A leucine at the end of a helix was the most distinctive residue of this site, offering a hydrophobic surface in an otherwise largely acidic neighbourhood. It belonged to the target, a bacterial beta-lactamase hydrolase-like protein phosphatase-like domain-containing protein.

Target sequence: MTTTKKLTDTLFVAEQLQPEDMAELAKAGFKMVINNRPDGEDENQPSSAEMAAAAEAAGLEYAHQPVVGSNISETDIDGFDAIVSLAETPVLAFCRTGTRSTMLWALTQASEQDNARILATAEQAGYDLSGLVERLDQRRGQ

Starting minibinder, 67 residues: QEERYFRRLLRRILRVARKYGISPRKFRKFRRAFRRAMRRGDPEVLEIIFRRFFRRIKRARRRRRRQ

Here is the predicted structure of the unmutated complex.
Amino acid sequence: MTTTKKLTDTLFVAEQLQPEDMAELAKAGFKMVINNRPDGEDENQPSSAEMAAAAEAAGLEYAHQPVVGSNISETDIDGFDAIVSLAETPVLAFCRTGTRSTMLWALTQASEQDNARILATAEQAGYDLSGLVERLDQRRGQ
Amino acid sequence: QEERYFRRLLRRILRVARKYGISPRKFRKFRRAFRRAMRRGDPEVLEIIFRRFFRRIKRARRRRRRQ
């Protein structure tokens, strides 16, 4: 079973899941899985279609919102916020390592809490987002 | 124009949400997401918002038919 890493009571992140993980996630009480990884990043990566089929079979809602880590747009952040805000909870978001999913969450939080709290939450989940501070400030100033 | 269209759509969605008993908390989250997407002029995000909302309505309609 892939390790889930808590950001909030309603949102968790993980590294790349396998289709077989979906049944265990459903048993653990998750309601939705978000895939933030573009198809075809690695040769042996499960496709979004395979992951969607596995989620459906397990009774999980599924969304594919691919994000390229070097180019996270405002549309990506707003889209992620909309999906998480409107989902039944808890939600699990994944990418290759969990980092992109955590960055998306962090950026949605820029207008809600200060950088120190955002970074500390990410660090407790195992993600060092210290390089995101300038981007958090830009988002907050919007 | 676009703003007037989306305000009308939001009012219609409110009526549908009340009909199917969608919680006030979820509706407030929908309105917040909708307003942000409108302010930014982002049609992709608006599409995501409407898709998520109509999935809830579809599920609520199925439950009513089975009962």
């Amino acid at each position: 079973m892939t390790t889930t890493k808590k950001l909030t009571d309603t949102l968790f992140v993980a590294e790349q899941l396998q289709p077989e993980d979906m049944a265990e996630l459903a048993k653990a009480g998750f309601k939705m899985v978000i895939n933030n990884r573009p198809d075809g990043e690695d040769e042996n990566q499960p496709s979004s279609a395979e992951m969607a089929a596995a989620a459906e079979a397990a009774g999980l809602e599924y969304a594919h919102q691919p994000v390229v880590g070097s180019n996270i747009s405002e549309t990506d952040i707003d889209g992620f916020d909309a999906i998480v805000s409107l989902a039944e909870t808890p939600v699990l978001a994944f990418c290759r390592t969990g980092t992109r999913s955590t960055m998306l969450w962090a950026l949605t939080q820029a207008s809600e809490q200060d950088n120190a709290r955002i970074l500390a939450t990410a660090e407790q989940a195992g993600y060092d987002l210290s390089g995101l501070v300038e981007r958090l400030d830009q988002r907050r100033g919007q | 124009q676009e703003e007037r269209y989306f305000r009308r759509l939001l009012r219609r969605i409110l009526r549908v949400a009340r009909k199917y008993g969608i919680s006030p908390r979820k509706f407030r989250k929908f309105r917040r997401a909708f307003r942000r997407a409108m302010r930014r002029g982002d049609p992709e995000v608006l599409e995501i918002i409407f898709r998520r909302f109509f999935r809830r309505i579809k599920r609520a309609r199925r439950r009513r038919r089975r009962q």

All structures and effects described here came from computational prediction, and binding was never measured.

The binder faced the target with its second and third helices. Helix 2 lay against target Asp78, Ser85 and Leu86, the leucine in question, and the connecting loop met target Thr75. Helix 3 crossed target Ile83, Leu86 and Met32 and reached target Glu61 and Glu88. Each mutant of the binder was made from, and compared with, the best design so far, called the baseline.

## Mutant 1

Val45Leu + Arg56Ala had a large positive predicted effect. In helix 3, Val45 had rested on target Thr75 and Asp78, whereas the longer leucine kept only Asp78. Ala56 gave up the arginine's hydrogen bond to the backbone of target Leu86. Binder Ile48 now reached target Gly79, and binder Lys26 reached target Leu86. Better seating of the helices may have outweighed the lost polar contacts, though neither mutation could be credited alone. This became the baseline.

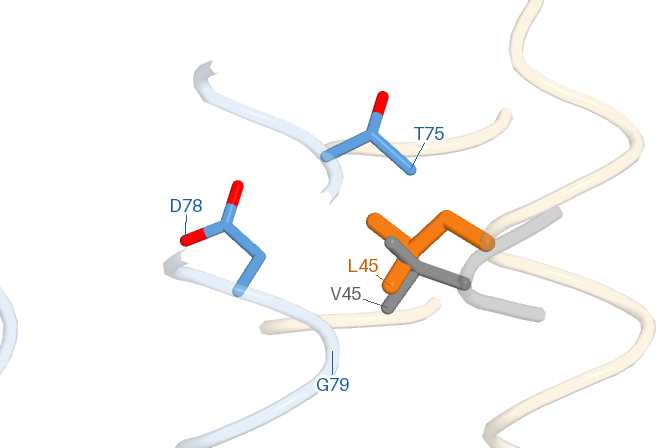
Val45Leu near target Thr75, Asp78 and Gly79, with the old side chain gray, the new one orange and the target's residues blue. In every panel, a dashed line is a polar contact in that particular model; a bond that most other predictions lack is treated as absent in the text.

## Mutant 2

Lys29Tyr + Arg36Ile + Leu45Tyr ranked far worse. In the baseline, Lys29 and Arg36 of helix 2 had touched target Ser85 and formed a salt bridge with target Asp78, respectively, and Leu45 had leaned on that same aspartate. The mutant could not be placed reliably on the target, so crowding by the tyrosines and loss of the charge pair remained conjectures.

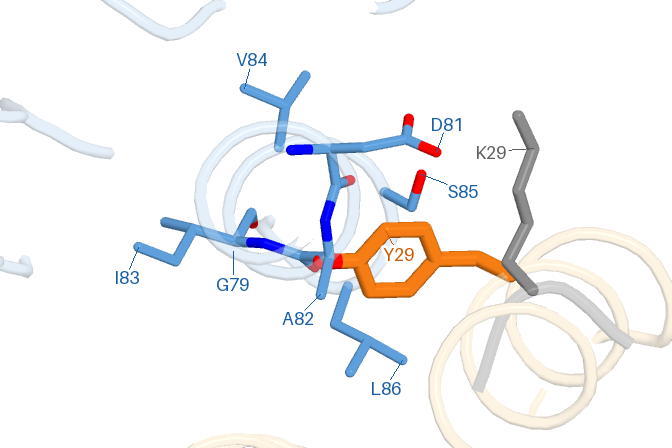
Lys29Tyr laid onto the baseline pose, near target Asp81, Ala82, Ser85 and Leu86.

## Mutant 3

With Phe53Val + Arg55Gln, predicted binding was weaker. In helix 3, Phe53 had only grazed target Leu86, and valine made no lasting contact. Position 55 brushed target Glu61 both before and after. These marginal contacts did not explain the result, although removing a large aromatic ring might have loosened the binder's own core.

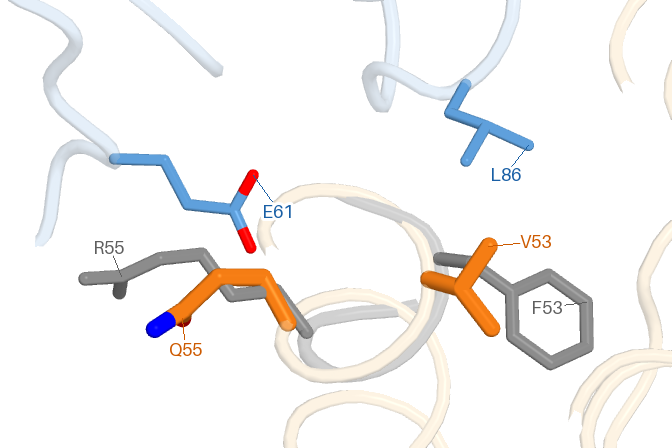
Arg55Gln and Phe53Val with target Glu61 and Leu86.

## Mutant 4

Ala33His + Arg65Ala was predicted to be beneficial. Ala33 in helix 2 had made no stable contact, but histidine lay against target Asp81 and Ala82 and hydrogen-bonded to target Ser85. An imidazole offers both a flat face and polar nitrogens, which suits a partly polar helix surface. Position 65 stayed clear of the target, making His33 the likelier contributor, though it was not tested alone. Both mutations were carried forward.

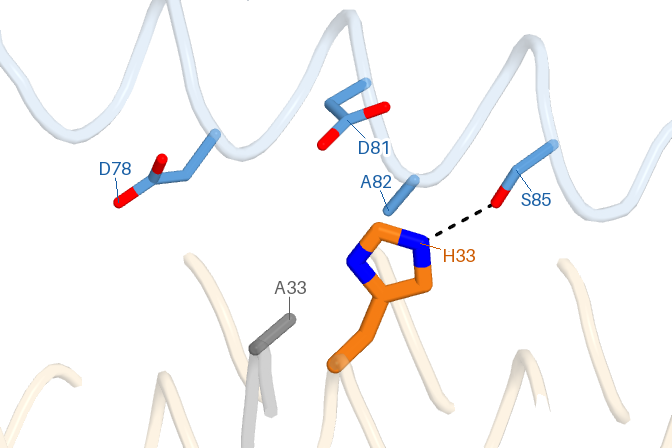
Ala33His with target Asp78, Asp81, Ala82 and Ser85.

## Mutant 5

Ile48Leu + Arg55Lys was predicted to be neutral. Leucine covered target Gly79 and Ile83 as isoleucine had, suggesting that either branching pattern fitted this nonpolar patch. Lys55 lost the salt bridge that arginine made with target Glu61 in this baseline, at no evident net cost. Neither mutation was kept.

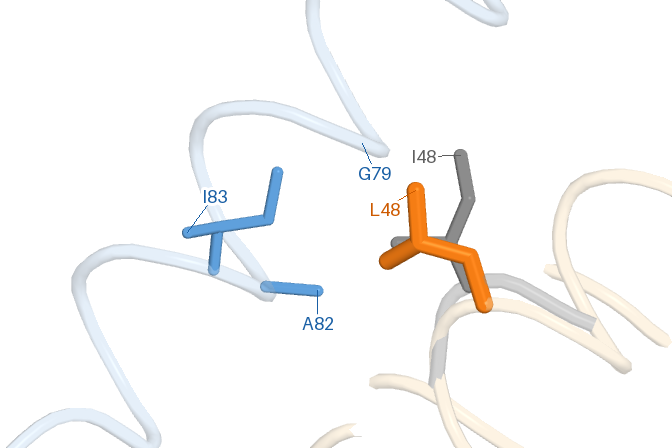
Ile48Leu beside target Gly79, Ala82 and Ile83.

## Mutant 6

The predicted effect of Lys29Gln + Ile49Asn was strongly negative. Lys29 had rested on target Ser85, while Ile49 in helix 3 had only skimmed target Ala82 and Leu86. No dependable arrangement of the complex emerged. Asparagine is polar and a poor helix former, so it may have disturbed packing within the binder, but its effect was not separated from that of Gln29.

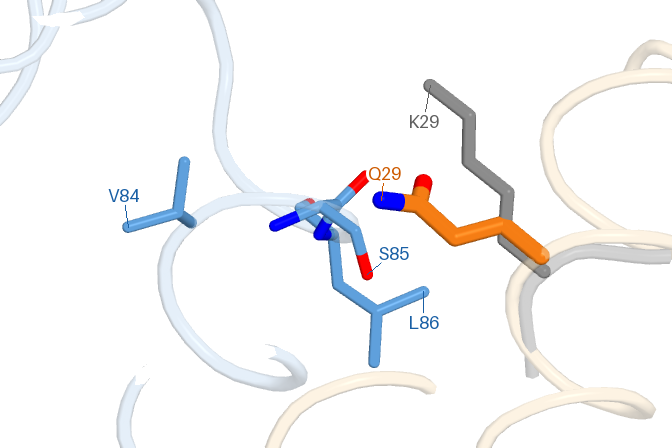
Lys29Gln superimposed on the baseline pose, with target Val84, Ser85 and Leu86.

## Mutant 7

Predicted binding was much weaker for Lys29Phe + Ile48Val + Arg52Lys. Previously, Lys29 had met target Ser85, Ile48 had covered target Gly79 and Ile83, and Arg52 had stretched over target Ile83 and Leu86 while pairing with target Glu61. The mutant's position on the target was uncertain. Shortening neighbouring side chains on helix 3 could have thinned the interface, although the new ring on helix 2 was also a suspect.

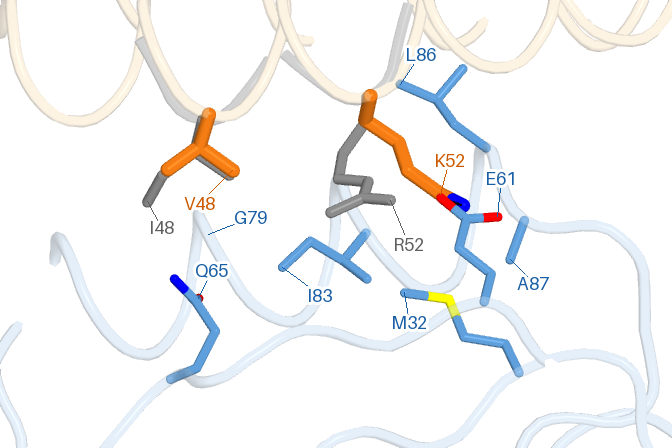
Arg52Lys and Ile48Val with target Met32, Glu61, Gly79, Ile83 and Leu86.

## Mutant 8

Lys29Thr + Arg55Gln ranked level with the baseline, which stayed in place. Threonine kept the contact with target Ser85 and added target Leu86, while glutamine lost the salt bridge to target Glu61. As in mutant 5, that bridge appeared dispensable. The result also pointed to Phe53Val as the liability in mutant 3, although the baselines differed.

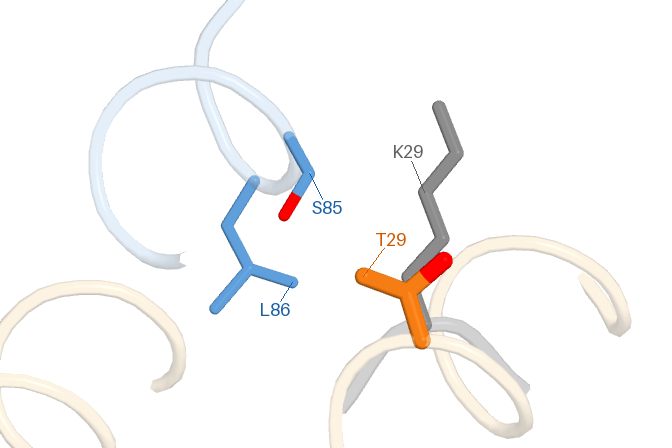
Lys29Thr beside target Ser85 and Leu86.

## Mutant 9

Arg36Tyr + Glu44Trp was predicted to be highly deleterious. Arg36 had formed salt bridges with target Asp78 and Asp81, despite lying near the like charge of target Arg139. Glu44, early in helix 3, had rested on target Thr75. The prediction gave no trustworthy binding mode, so a poor fit of the bulky rings at this end of the site was only a possibility.

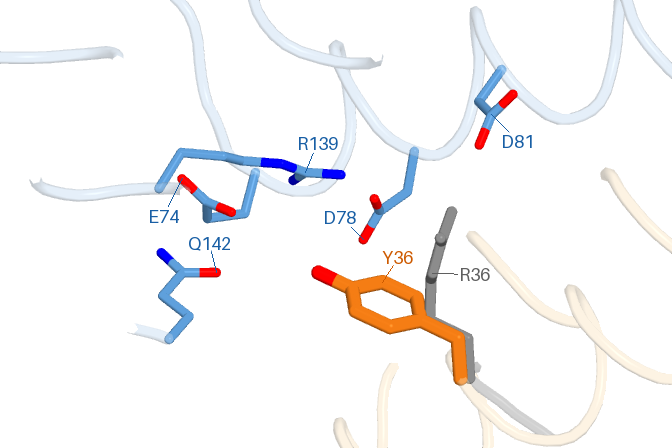
Arg36Tyr laid onto the baseline pose, near target Asp78, Asp81 and Arg139.

## Mutant 10

Glu44Val + Arg52Ala ranked better. Valine preserved the contact with target Thr75 while removing a negative charge near an acidic surface. Ala52 still touched target Leu86 but surrendered the packing on target Ile83 and the salt bridge to target Glu61, and binder Arg55 settled against target Met32. Less repulsion, a closer approach of helix 3, or both could have accounted for the gain. The pair entered the baseline.

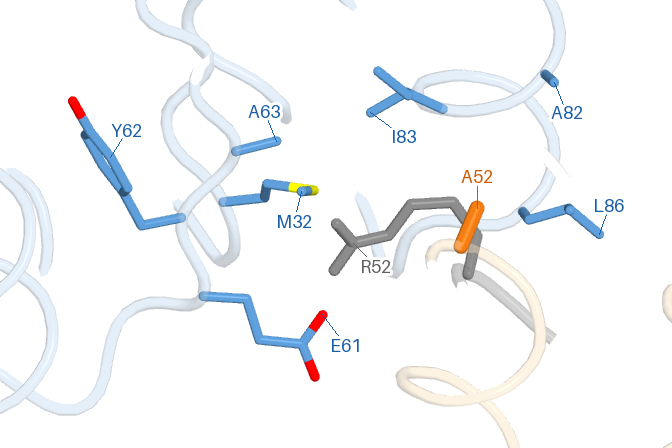
Arg52Ala with target Met32, Glu61, Ile83 and Leu86.

## Mutant 11

For Lys26Phe + Arg36Met + Arg40Lys, all in helix 2, predicted binding was stronger. Phe26 stayed on target Leu86 without the lysine's hydrogen bond to the backbone of target Ala87. Met36 still lay against target Asp78, shedding the salt bridges to target Asp78 and Asp81 along with the positive charge near target Arg139. Lys40 kept its salt bridge to target Asp78 but left target Glu74 and Thr75.

Binder His33 also gained packing against target Ser85 and Leu86. One plausible reading was that methionine relieved repulsion while lysine still served the aspartate. All three mutations were retained.

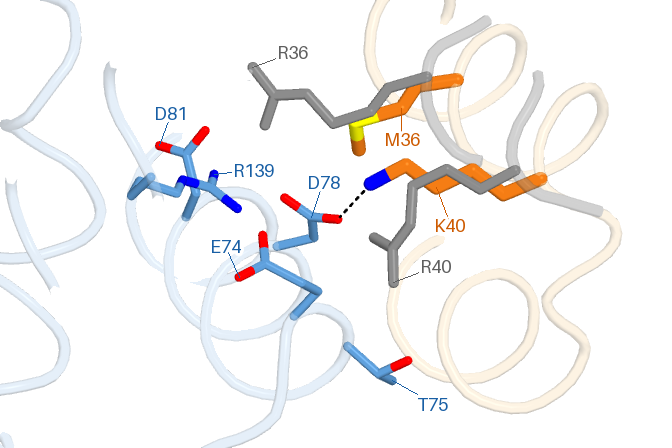
Arg36Met and Arg40Lys with target Glu74, Thr75, Asp78, Asp81 and Arg139.

## Mutant 12

Phe26His + Asp42Pro had a negative predicted effect. Histidine touched target Leu86 as phenylalanine had. In the loop, however, Asp42 had packed against and hydrogen-bonded to target Thr75, which proline hardly reached. Binder Val44 lost that threonine too, and binder His33 lost target Leu86. Proline, lacking both a polar side chain and a backbone NH, seemed the likelier cause.

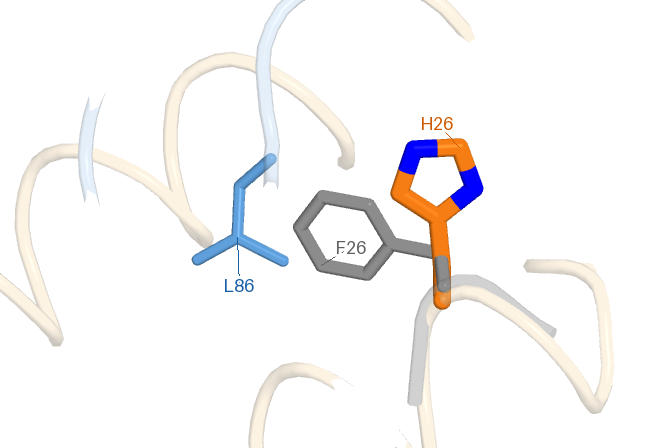
Phe26His beside target Leu86.

## Mutant 13

Leu10Ala + Phe26Lys left predicted binding essentially unchanged and was not adopted. Position 10 in helix 1 did not engage the target in either form. The restored Lys26 lay on target Leu86 and regained its hydrogen bond to the backbone of target Ala87. A lysine's aliphatic stem could apparently stand in for the ring, suggesting that mutant 11 owed more to positions 36 and 40.

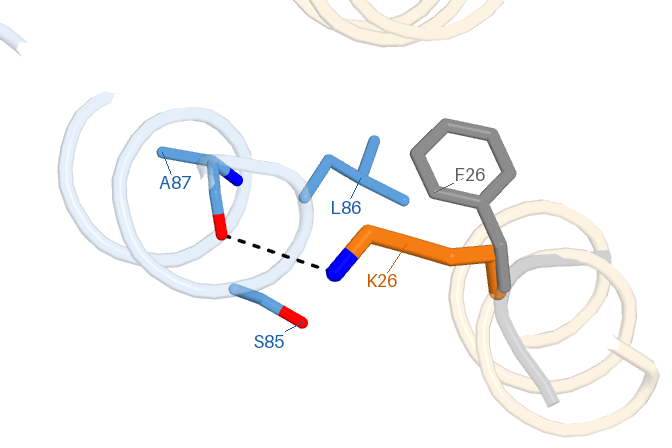
Phe26Lys with target Ser85, Leu86 and Ala87.

## Mutant 14

Lys29Thr + Ile48Lys was predicted to be deleterious. Thr29 exchanged a hydrogen bond to the backbone of target Ser85 for packing on Ser85 and Leu86. Lys48 abandoned target Gly79 and Ile83 to hydrogen-bond with target Gln65, and binder His33 lost its bond to target Ser85. Since Thr29 had been tolerated in mutant 8, replacing a hydrophobic contact with a charged side chain was the more probable problem.

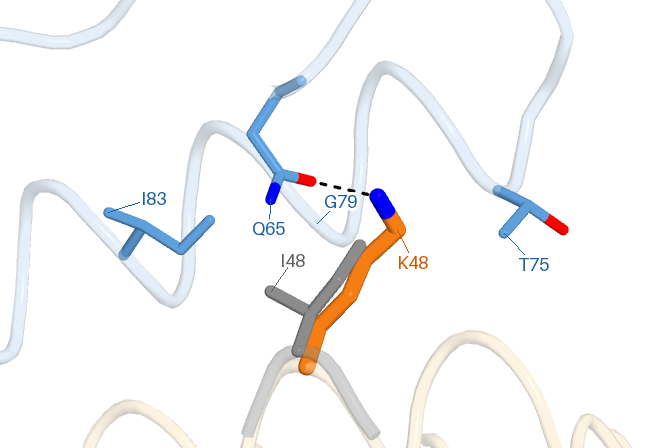
Ile48Lys with target Gln65, Thr75, Gly79 and Ile83.

## Mutant 15

Asp42Pro + Leu45Val + Lys58Ile ranked much worse. Pro42 lost the hold on target Thr75, and Ile58, late in helix 3, lost the salt bridge to target Glu56. The binder shifted: position 45 moved from target Asp78 to target Gly79 and Ile83, and binder Ile48 moved onto target Met32 and Ala63. Releasing polar anchors at both ends of the helix may have let it slide, perhaps helped by the shorter valine.

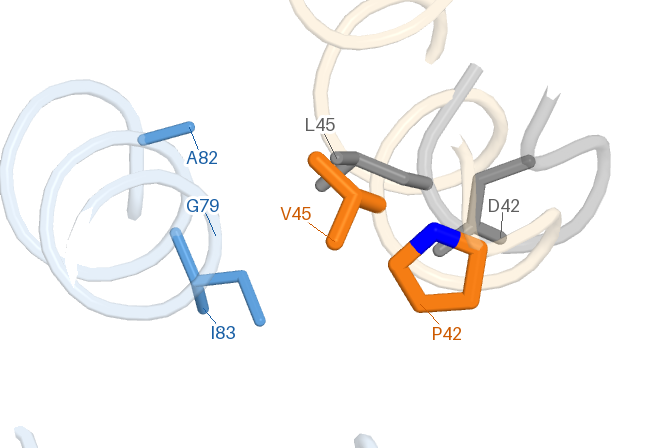
Leu45Val and Asp42Pro, with the baseline binder laid onto the new pose, near target Gly79, Ala82 and Ile83.

## Mutant 16

Lys29Tyr + Arg55Phe + Arg62Asn weakened predicted binding. Tyr29 lost the hydrogen bond to the backbone of target Ser85 and merely brushed the surface. Phe55 lay on target Met32 and Glu61 like the arginine, but without a complementary charge, and Asn62 gave up a faint contact with target Glu56. Removing three positive charges opposite an acidic target may have been costly in sum.

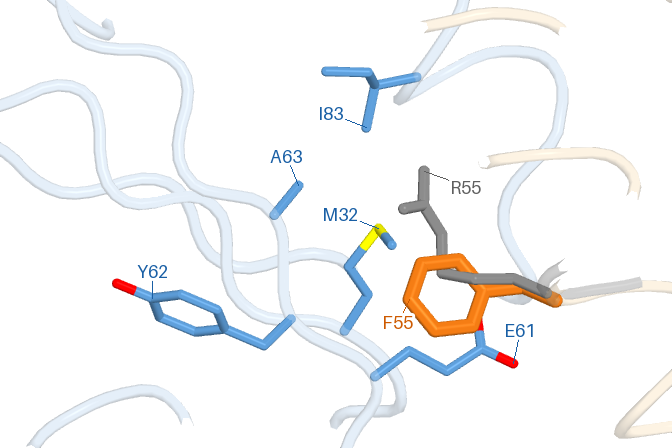
Arg55Phe with target Met32, Glu61, Tyr62, Ala63 and Ile83.

## Mutant 17

The predicted effect of Ala52Phe + Arg59Tyr was negative. Phe52 extended the alanine's contact with target Leu86 to target Met32, Ile83 and Ala87, but binder Ile48 lost target Gly79. Further along helix 3, Arg59 had formed salt bridges with target Glu61 and Glu88 and a hydrogen bond to the backbone of target Leu86, whereas tyrosine only grazed Glu61. The added packing may have failed to repay that loss, or the ring at position 52 may itself have propped the helix away.

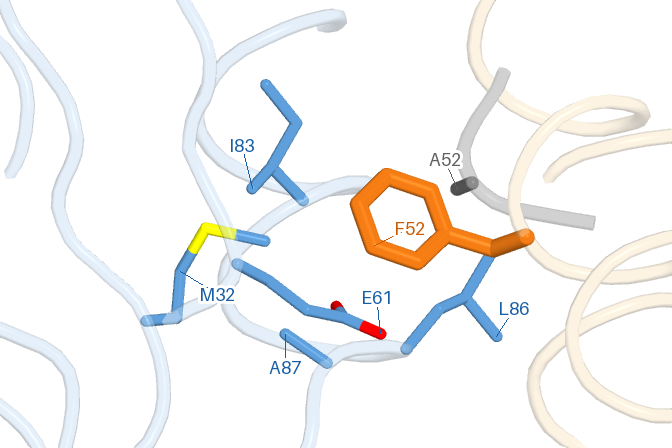
Ala52Phe among target Met32, Glu61, Ile83, Leu86 and Ala87.

## Mutant 18

Lys40Phe + Arg59Asn ranked worse. Phe40 lost the salt bridge to target Asp78 and found no replacement. Asn59 still touched target Glu61 and Glu88, even hydrogen-bonding to the latter, but a neutral amide could not reproduce the arginine's salt bridges. Both changes were consistent with a preference for positive partners at these carboxylates, though their shares were unresolved.

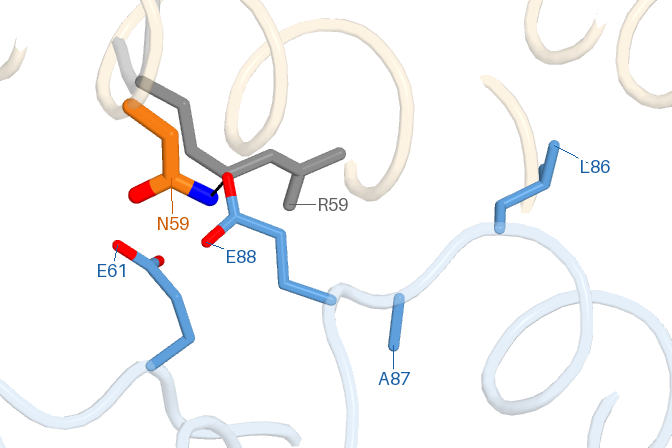
Arg59Asn with target Glu61, Leu86, Ala87 and Glu88.

## Mutant 19

Ile49Val + Ala52Ser was predicted to be neutral, and the baseline was kept. Val49 remained at the fringe of the interface near target Ala82 and Leu86 and, unlike the asparagine of mutant 6, preserved hydrophobic character. Ser52 touched target Leu86 as alanine had, suggesting that either small residue fitted.

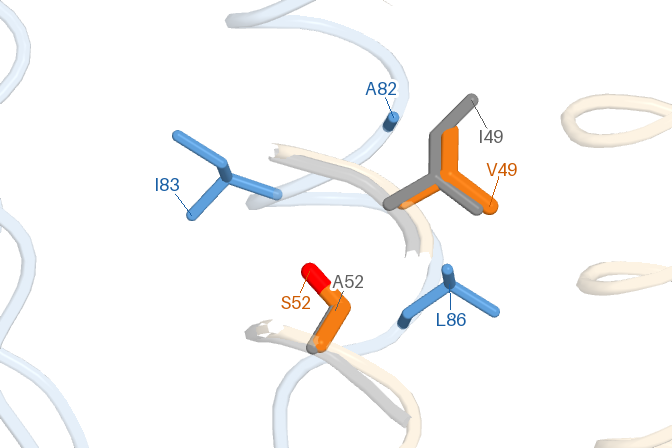
Ala52Ser and Ile49Val with target Ala82, Ile83 and Leu86.

## What the predictions favored

The best design overall was mutant 11, which ranked far better than the start and had a confidently predicted interface. It carried Lys26Phe + Ala33His + Arg36Met + Arg40Lys + Glu44Val + Val45Leu + Arg52Ala + Arg56Ala + Arg65Ala.

Final sequence: QEERYFRRLLRRILRVARKYGISPRFFRKFRRHFRMAMRKGDPVLLEIIFRAFFRAIKRARRRRARQ

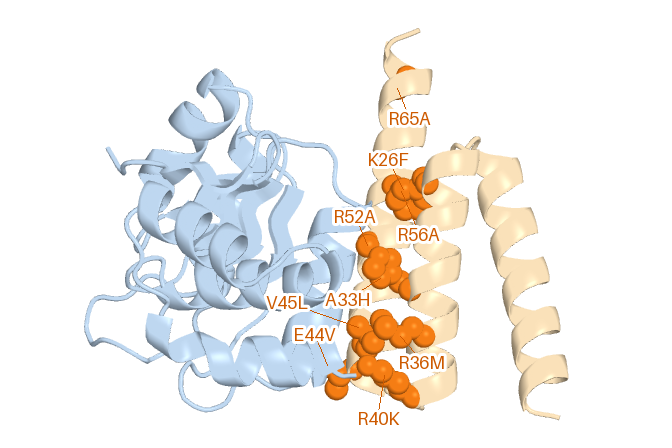
The whole final complex, with the target pale blue, the binder pale orange and the side chains that differ from the start as orange spheres.

At the centre of the site, the predictions favored moderately sized side chains along the target helix: binder Leu45 and Met36 on target Asp78, isoleucine or leucine at position 48 over target Gly79 and Ile83, and binder His33 packing beside and hydrogen-bonding to target Ser85. Against target Leu86, alanine or serine sufficed at binder position 52, and phenylalanine or lysine at position 26.

Around this centre they favored polar anchors. Binder Asp42, flanked by Val44, held target Thr75, while binder Lys40, Lys58 and Arg59 paired with target Asp78, Glu56 and the Glu61/Glu88 pair, respectively. The salt bridges from binder positions 36, 52 and 55 appeared expendable.

Because mutations came in groups, the warnings were also inferences. The predictions disfavored designs with aromatic rings at binder position 29, proline at 42, a charge at 48, a polar residue at 49 or a smaller replacement for Phe53, as well as those lacking the positive charges at 40, 58 or 59.